# Minibinder mutations against ribosomal protein S5-alanine N-acetyltransferase

Target, a gammaproteobacterial ribosomal protein S5-alanine N-acetyltransferase: MQVLPRLNTERLLITLLQPADYPLLQDYYRQNEQHLSPWEPLRESDYNQGAEVQKRLTRALTGYSQGKELHFAAYRPGEKEIVALATYSNLIHGPFQACYLGYSIAEKYQGQGLMAEMLIATNAFVFEQLGMHRIMANYMPENIRSERLLNRLGFEKEGLAKSYLKIAGKWRDHVLTAKINPAHLESA

Starting 64-residue minibinder: MEITEEELKEIADKEAREIFKELKKEYGDKPLYPSVKIIDDKKYIIYGYFVGEGPTYQKIVEIK

Predicted structure:
Amino acid sequence: MQVLPRLNTERLLITLLQPADYPLLQDYYRQNEQHLSPWEPLRESDYNQGAEVQKRLTRALTGYSQGKELHFAAYRPGEKEIVALATYSNLIHGPFQACYLGYSIAEKYQGQGLMAEMLIATNAFVFEQLGMHRIMANYMPENIRSERLLNRLGFEKEGLAKSYLKIAGKWRDHVLTAKINPAHLESA
Amino acid sequence: MEITEEELKEIADKEAREIFKELKKEYGDKPLYPSVKIIDDKKYIIYGYFVGEGPTYQKIVEIK
Repeated sequence: MQVLPRLNTERLLITLLQPADYPLLQDYYRQNEQHLSPWEPLRESDYNQGAEVQKRLTRALTGYSQGKELHFAAYRPGEKEIVALATYSNLIHGPFQACYLGYSIAEKYQGQGLMAEMLIATNAFVFEQLGMHRIMANYMPENIRSERLLNRLGFEKEGLAKSYLKIAGKWRDHVLTAKINPAHLESA
Repeated sequence: MEITEEELKEIADKEAREIFKELKKEYGDKPLYPSVKIIDDKKYIIYGYFVGEGPTYQKIVEIK
């Protein structure tokens, strides 16, 4: 049985989502659907039903055990309300050693540096504990919050992917960024 | 007396946050993000990823 990480920052406890956490994730989506939906793919009508959420979390746990993905949730210590989510997906090992990062934060917790605090910890885990070389994070050009956050976290722009994802029913361009593992940065 | 898995996690997480505060005092703004690994119903490990002079911090705790 694989031991699950528990990351503790100044203001956050960060854990991997488990199937039993489905009510917390349901509440997160319910409370934050309106402010997140412009930036996320359109969902099926049953997306936030308990059985569907639990099924997705069961698949996420399997993905973790196979070394393919990490689904982090952040909480204020002692509280059971999700503050923010960070998902690392398509972890590929060998000579590529890269993955994709997606994240979101609850509207009530915006503007307090909590998303950055979470991602500093989760990026460090992915780089140091999992040995990944590169983390890729992509955002719609209109998403100024993500642009500023990723730039502050040391992600560098690598290009623009045209018609990259279908967001809110429309195919949208995304700015492509990546951060290289600081321990892997060496003099040329 | 036995403690629940949730109680053990709470104890470990609280200790990890106290260790983080102490490490931050010693190492400044370097990213020190202690992780907690629960080993069994009485034992856990607290470890960090970035420490100023080295890559790791580790403390093993067993509760009597």

The target site comprised an N-terminal stretch from Val3 to Leu13, the loop residue Pro77 and a helical surface from Ile120 to Gln129. The binder's first strand paired with the backbone of target Arg6 and Asn8, flanked by the binder's first helix and second strand. All structures and binding outcomes were computed, and none was tested experimentally.

## The paired strand and its flanks

The first mutant changed binder lysine 9 to leucine, tyrosine 33 to arginine and tyrosine 49 to phenylalanine, and was predicted to bind more weakly than the starting design. No reliable pose emerged. Tyr33 had rested against target Thr9, Ile120 and Ala121, a largely nonpolar patch that may suit arginine poorly, although the mutations were not tested separately.

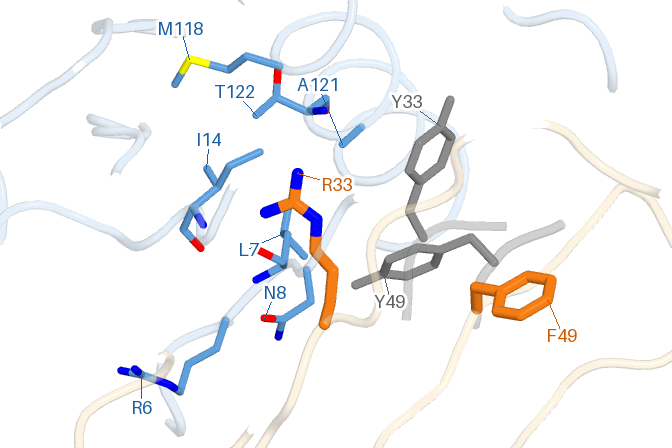
Tyrosine 33 to arginine and tyrosine 49 to phenylalanine, overlaid on the starting pose near target Leu7 and Ala121, with old side chains gray, new ones orange and target residues blue. Here and below, any dashes link polar atoms that lie close in one sampled model; a bond that most other predictions lack is treated as absent in the text.

Proline 34 to isoleucine gave a large predicted improvement and became the current lead. The backbone hydrogen bond to target Asn8 remained. Binder Tyr33 moved from target Thr9 and Ile120 to Leu7 and hydrogen-bonded to Gln129, while binder Val51 reached target Ala124. Isoleucine favors strands and has the backbone NH that proline lacks, so it may have let the strand settle better.

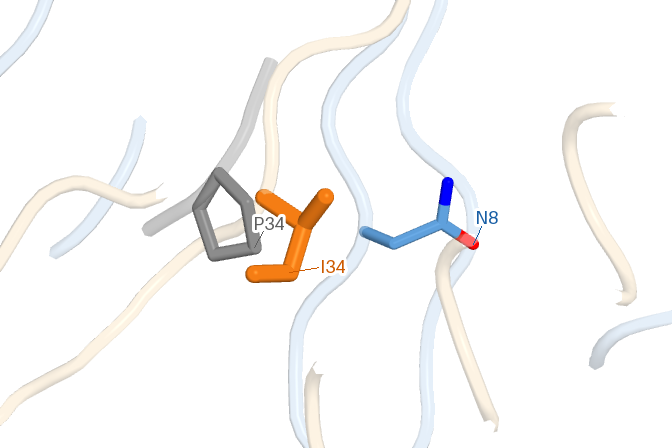
Proline 34 to isoleucine beside target Asn8.

For aspartate 13 to threonine with valine 36 to glutamate, the computed outcome was strongly negative. The mutant could not be placed reliably. Both positions had engaged target Arg6, Asp13 through a salt bridge and Val36 through its backbone, and the new glutamate evidently did not compensate.

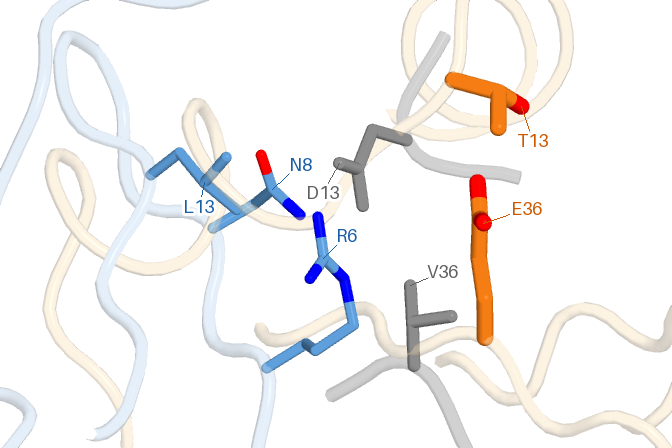
Aspartate 13 to threonine and valine 36 to glutamate, overlaid on the lead's pose near target Arg6, Asn8 and Leu13.

With lysine 37 changed to phenylalanine and glycine 54 to asparagine, the binder ended up much weaker in the prediction. Its pose was uncertain. Lys37 had lain against target Val3 and Gly54 had grazed target Glu128, and either substitution might have crowded the interface.

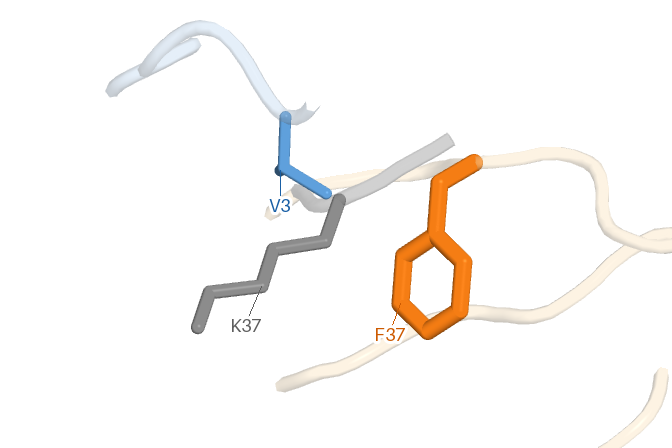
Lysine 37 to phenylalanine, overlaid on the lead's pose beside target Val3.

## Side chains facing the target's helical surface

In the mutant combining tyrosine 33 to histidine and tyrosine 49 to leucine, modelled binding was greatly diminished. His33 still touched target Leu7 and Ala121 but lacked the hydrogen bond to Gln129. Leu49 contacted target Glu128 instead of Gln129, and the backbone of binder Gly52 lost its bond to Glu128. Weaker polar anchoring may explain the decline.

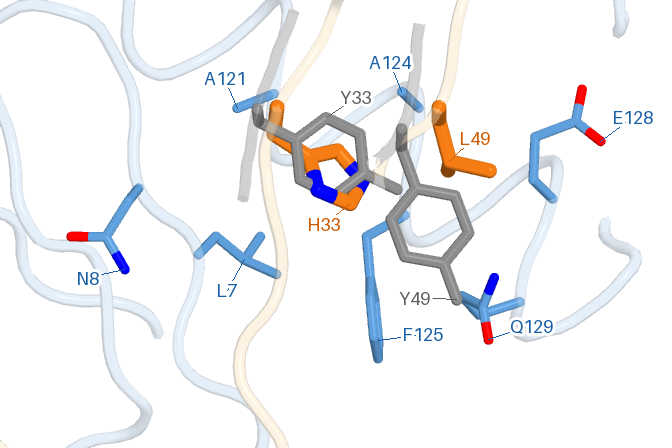
Tyrosine 33 to histidine and tyrosine 49 to leucine near target Leu7, Ala121, Glu128 and Gln129.

Glutamate 10 to lysine, tyrosine 33 to phenylalanine and tyrosine 49 to asparagine were together predicted to make a better binder, and all were carried forward. Phe33 added target Ala124 to its nonpolar contacts, while Asn49 took over hydrogen bonding to target Gln129, a plausible division of labor. Binder position 10 made no steady contact before or after. Binder Arg17 and Gly54 gained hydrogen bonds to target Leu12 and Glu128, respectively, although binder Lys24 lost its salt bridge to target Glu10.

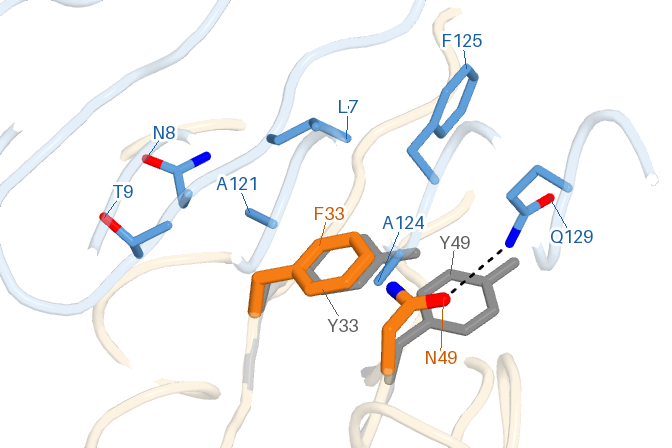
Tyrosine 33 to phenylalanine and tyrosine 49 to asparagine near target Leu7, Ala121, Ala124 and Gln129.

## The first strand's far end and the wider interface

The lysine 37 to phenylalanine mutant, built from the current lead with no other change, was predicted to be much the weaker binder. Again no dependable pose was found. Although target Val3 is nonpolar, the position beside it apparently could not accommodate a bulky ring.

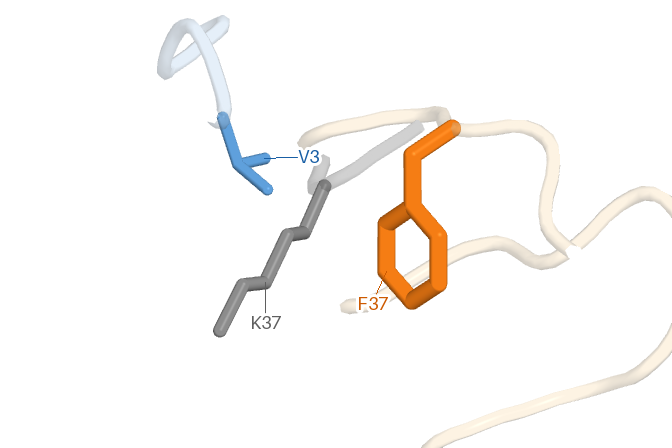
Lysine 37 to phenylalanine alone, overlaid on the lead's pose beside target Val3.

Isoleucine 39 to asparagine was a predicted regression from the current lead. Neither residue touched the target consistently, so the contacts did not explain the result.

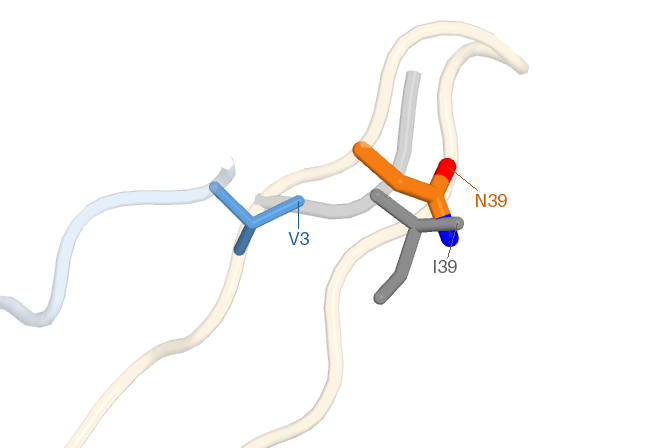
Isoleucine 39 to asparagine, shown with target Val3.

Lysine 9 to histidine, phenylalanine 20 to glutamine and asparagine 49 to aspartate had a strongly negative computed outcome. No reliable pose remained. Lys9 had lain against target Arg6 despite their like charges, Phe20 had covered target Thr9 and Glu10, and Asn49 had bonded to target Gln129. Losing the ring or placing an acid near target Glu128 could each have contributed.

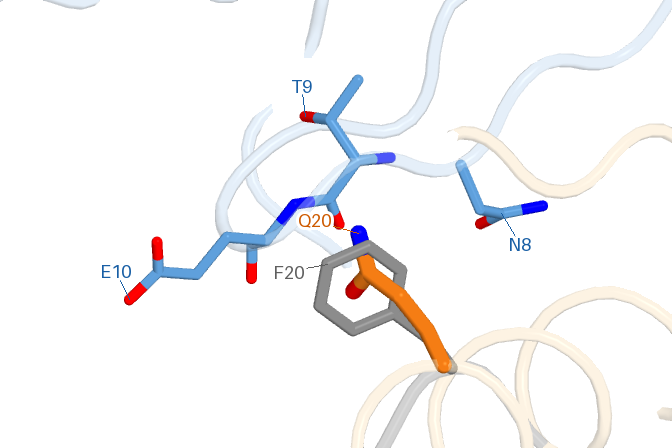
Phenylalanine 20 to glutamine near target Asn8, Thr9 and Glu10.

Swapping serine 35 to threonine and lysine 37 to asparagine gave a stronger predicted binder, which became the current lead. Thr35 brushed target Pro5 as well as Arg6 and Leu7, and Asn37 kept the contact with target Val3. Threonine's preference for strands may have helped, but these small contact changes did not establish a cause.

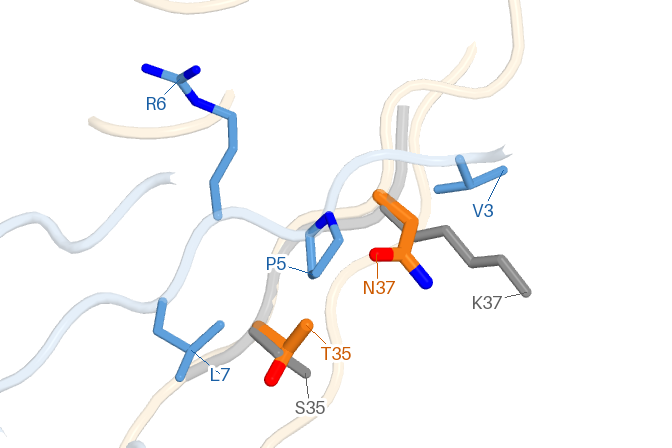
Serine 35 to threonine and lysine 37 to asparagine along target Val3, Pro5, Arg6 and Leu7.

## The binder helix and the paired strand

With arginine 17 to threonine, isoleucine 38 to phenylalanine and asparagine 49 to arginine, predicted binding was sharply diminished. Arg17 had hydrogen-bonded to target Asn8 and the backbone of Thr9, Glu10 and Leu12, and had rested on Pro77. The short threonine held none of these contacts. Phe38 settled against target Arg6 as binder Val36 lost that packing, and Arg49, like the asparagine in this lead, only grazed target Gln129. The loss of Arg17's network was a likely contributor.

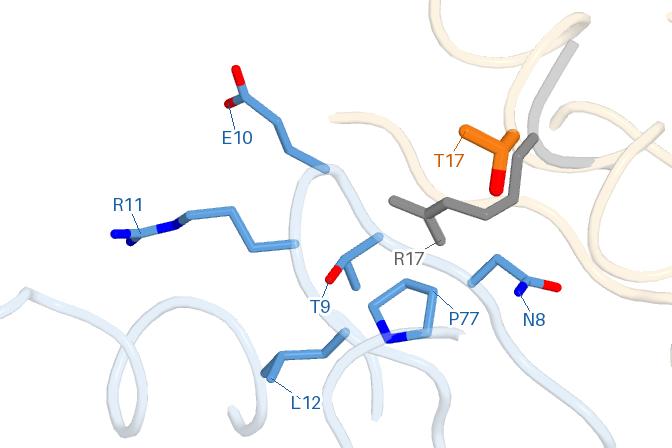
Arginine 17 to threonine beside target Asn8 through Leu12 and Pro77.

Phenylalanine 33 to methionine was predicted to leave a much poorer binder. Methionine kept contact with target Leu7 and Ala121 but not Ala124. Binder Arg17 and Gly54 also lost their bonds to target Leu12 and Glu128, respectively. The rigid ring may therefore have positioned the wider interface better than a flexible chain.

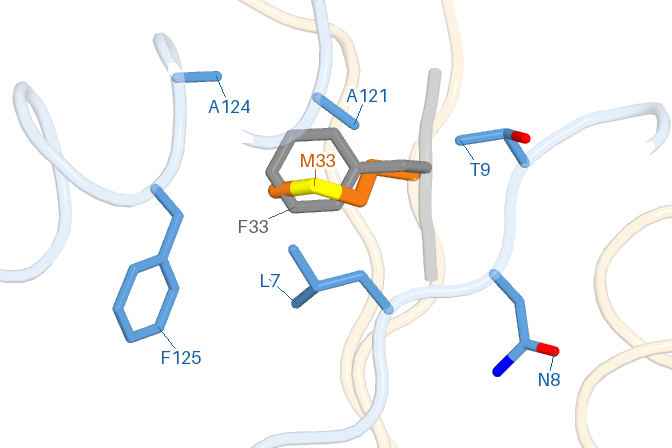
Phenylalanine 33 to methionine near target Leu7, Ala121 and Ala124.

The mutant with arginine 17 to glutamine and phenylalanine 20 to methionine was modelled as weaker than the current lead. Gln17 retained only the contact with target Pro77, and Met20 touched target Thr9 but no longer Glu10. Glutamine probably lacked the reach and hydrogen-bond donors needed to replace arginine.

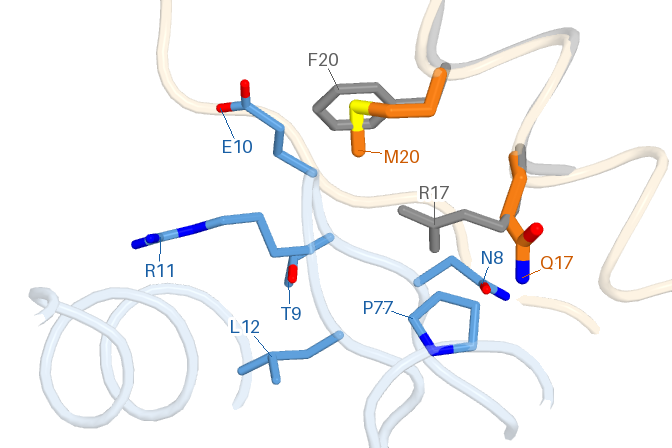
Arginine 17 to glutamine and phenylalanine 20 to methionine near target Asn8, Thr9, Glu10 and Pro77.

Aspartate 13 to tyrosine was a large predicted regression, with no trustworthy pose. Asp13 had formed a salt bridge with target Arg6 and rested against target Leu13. Together with the earlier mutant carrying threonine here, this suggested a need for a compact acidic side chain.

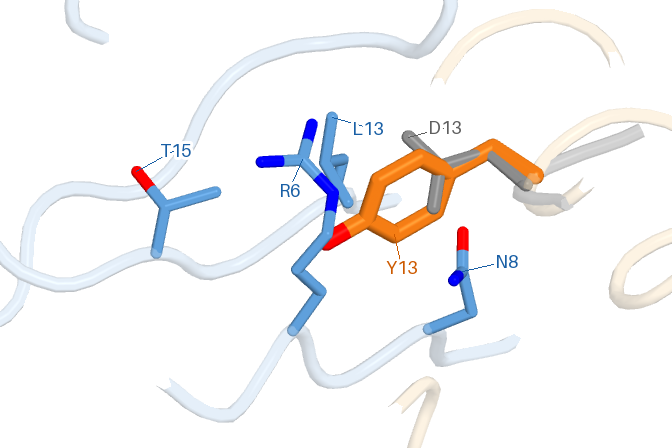
Aspartate 13 to tyrosine, overlaid on the lead's pose near target Arg6, Asn8 and Leu13.

The computed effect of valine 36 to lysine was strongly unfavorable. The pose shifted, and backbone pairing and packing with target Arg6 gave way to a glancing contact. Contacts with target Val3, Leu12 and Glu128 were lost too. Charge repulsion may have contributed, but the earlier mutant carrying glutamate here also fared badly, so valine's nonpolar, strand-favoring shape may matter more.

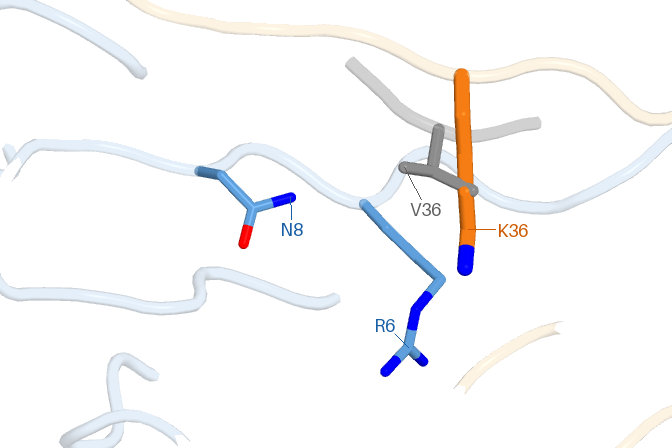
Valine 36 to lysine beside target Arg6 and Asn8.

Changing arginine 17 to aspartate, isoleucine 34 to histidine and proline 55 to glutamine left a far weaker predicted binder. It had no well-defined pose. Aspartate cannot donate Arg17's hydrogen bonds to the target backbone, and histidine may have unsettled the pairing with target Asn8. Pro55 had only skimmed target Gln129.

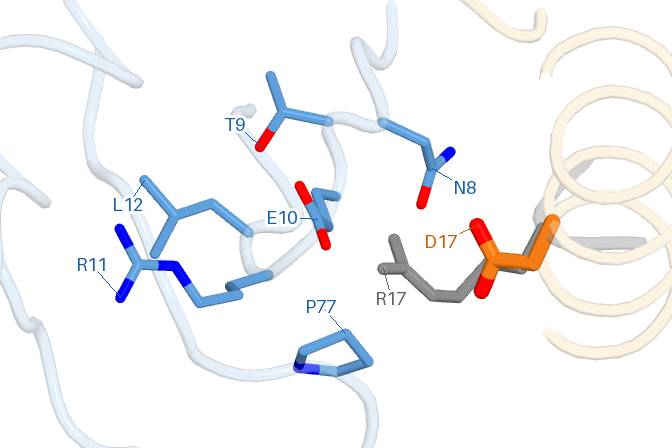
Arginine 17 to aspartate, overlaid on the lead's pose beside target Asn8 through Leu12 and Pro77.

## What the target wants from a binder

The best design carried Lys10, Phe33, Ile34, Thr35, Asn37 and Asn49. It was predicted to bind far better than the starting design, with a confidently modelled interface.

Final sequence: MEITEEELKKIADKEAREIFKELKKEYGDKPLFITVNIIDDKKYIIYGNFVGEGPTYQKIVEIK

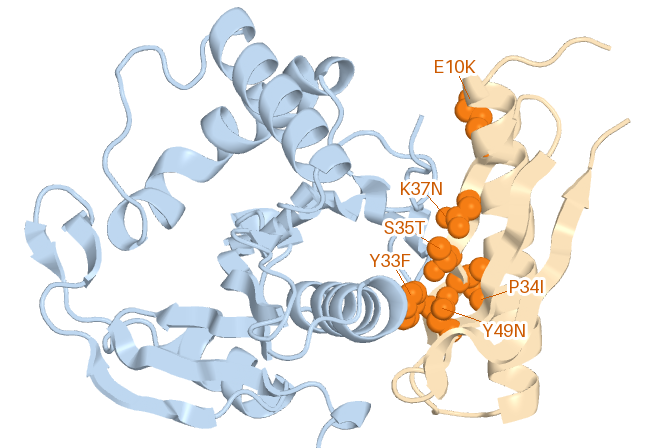
The final complex, with the target pale blue, the binder pale orange and side chains that differ from the start as orange spheres.

The predictions favored a binder strand paired with target Arg6 and Asn8, using the branched, nonpolar Ile34 and Val36. They favored phenylalanine at binder position 33 against target Leu7, Ala121 and Ala124. On the binder helix, they favored a compact acid at 13 for target Arg6, arginine at 17 for the target loop backbone and, less certainly, an aromatic ring at 20. The backbones of binder Gly52 and Gly54 held target Glu128. Small polar residues at binder positions 35, 37 and 49 appeared suitable, though they were tested only in combination.

The predictions disfavored methionine at binder position 33, proline at 34, charge at 36, a bulky ring at 13 or 37, and asparagine at 39. Every mutant that replaced Arg17 was also predicted to be weaker, although each carried other mutations.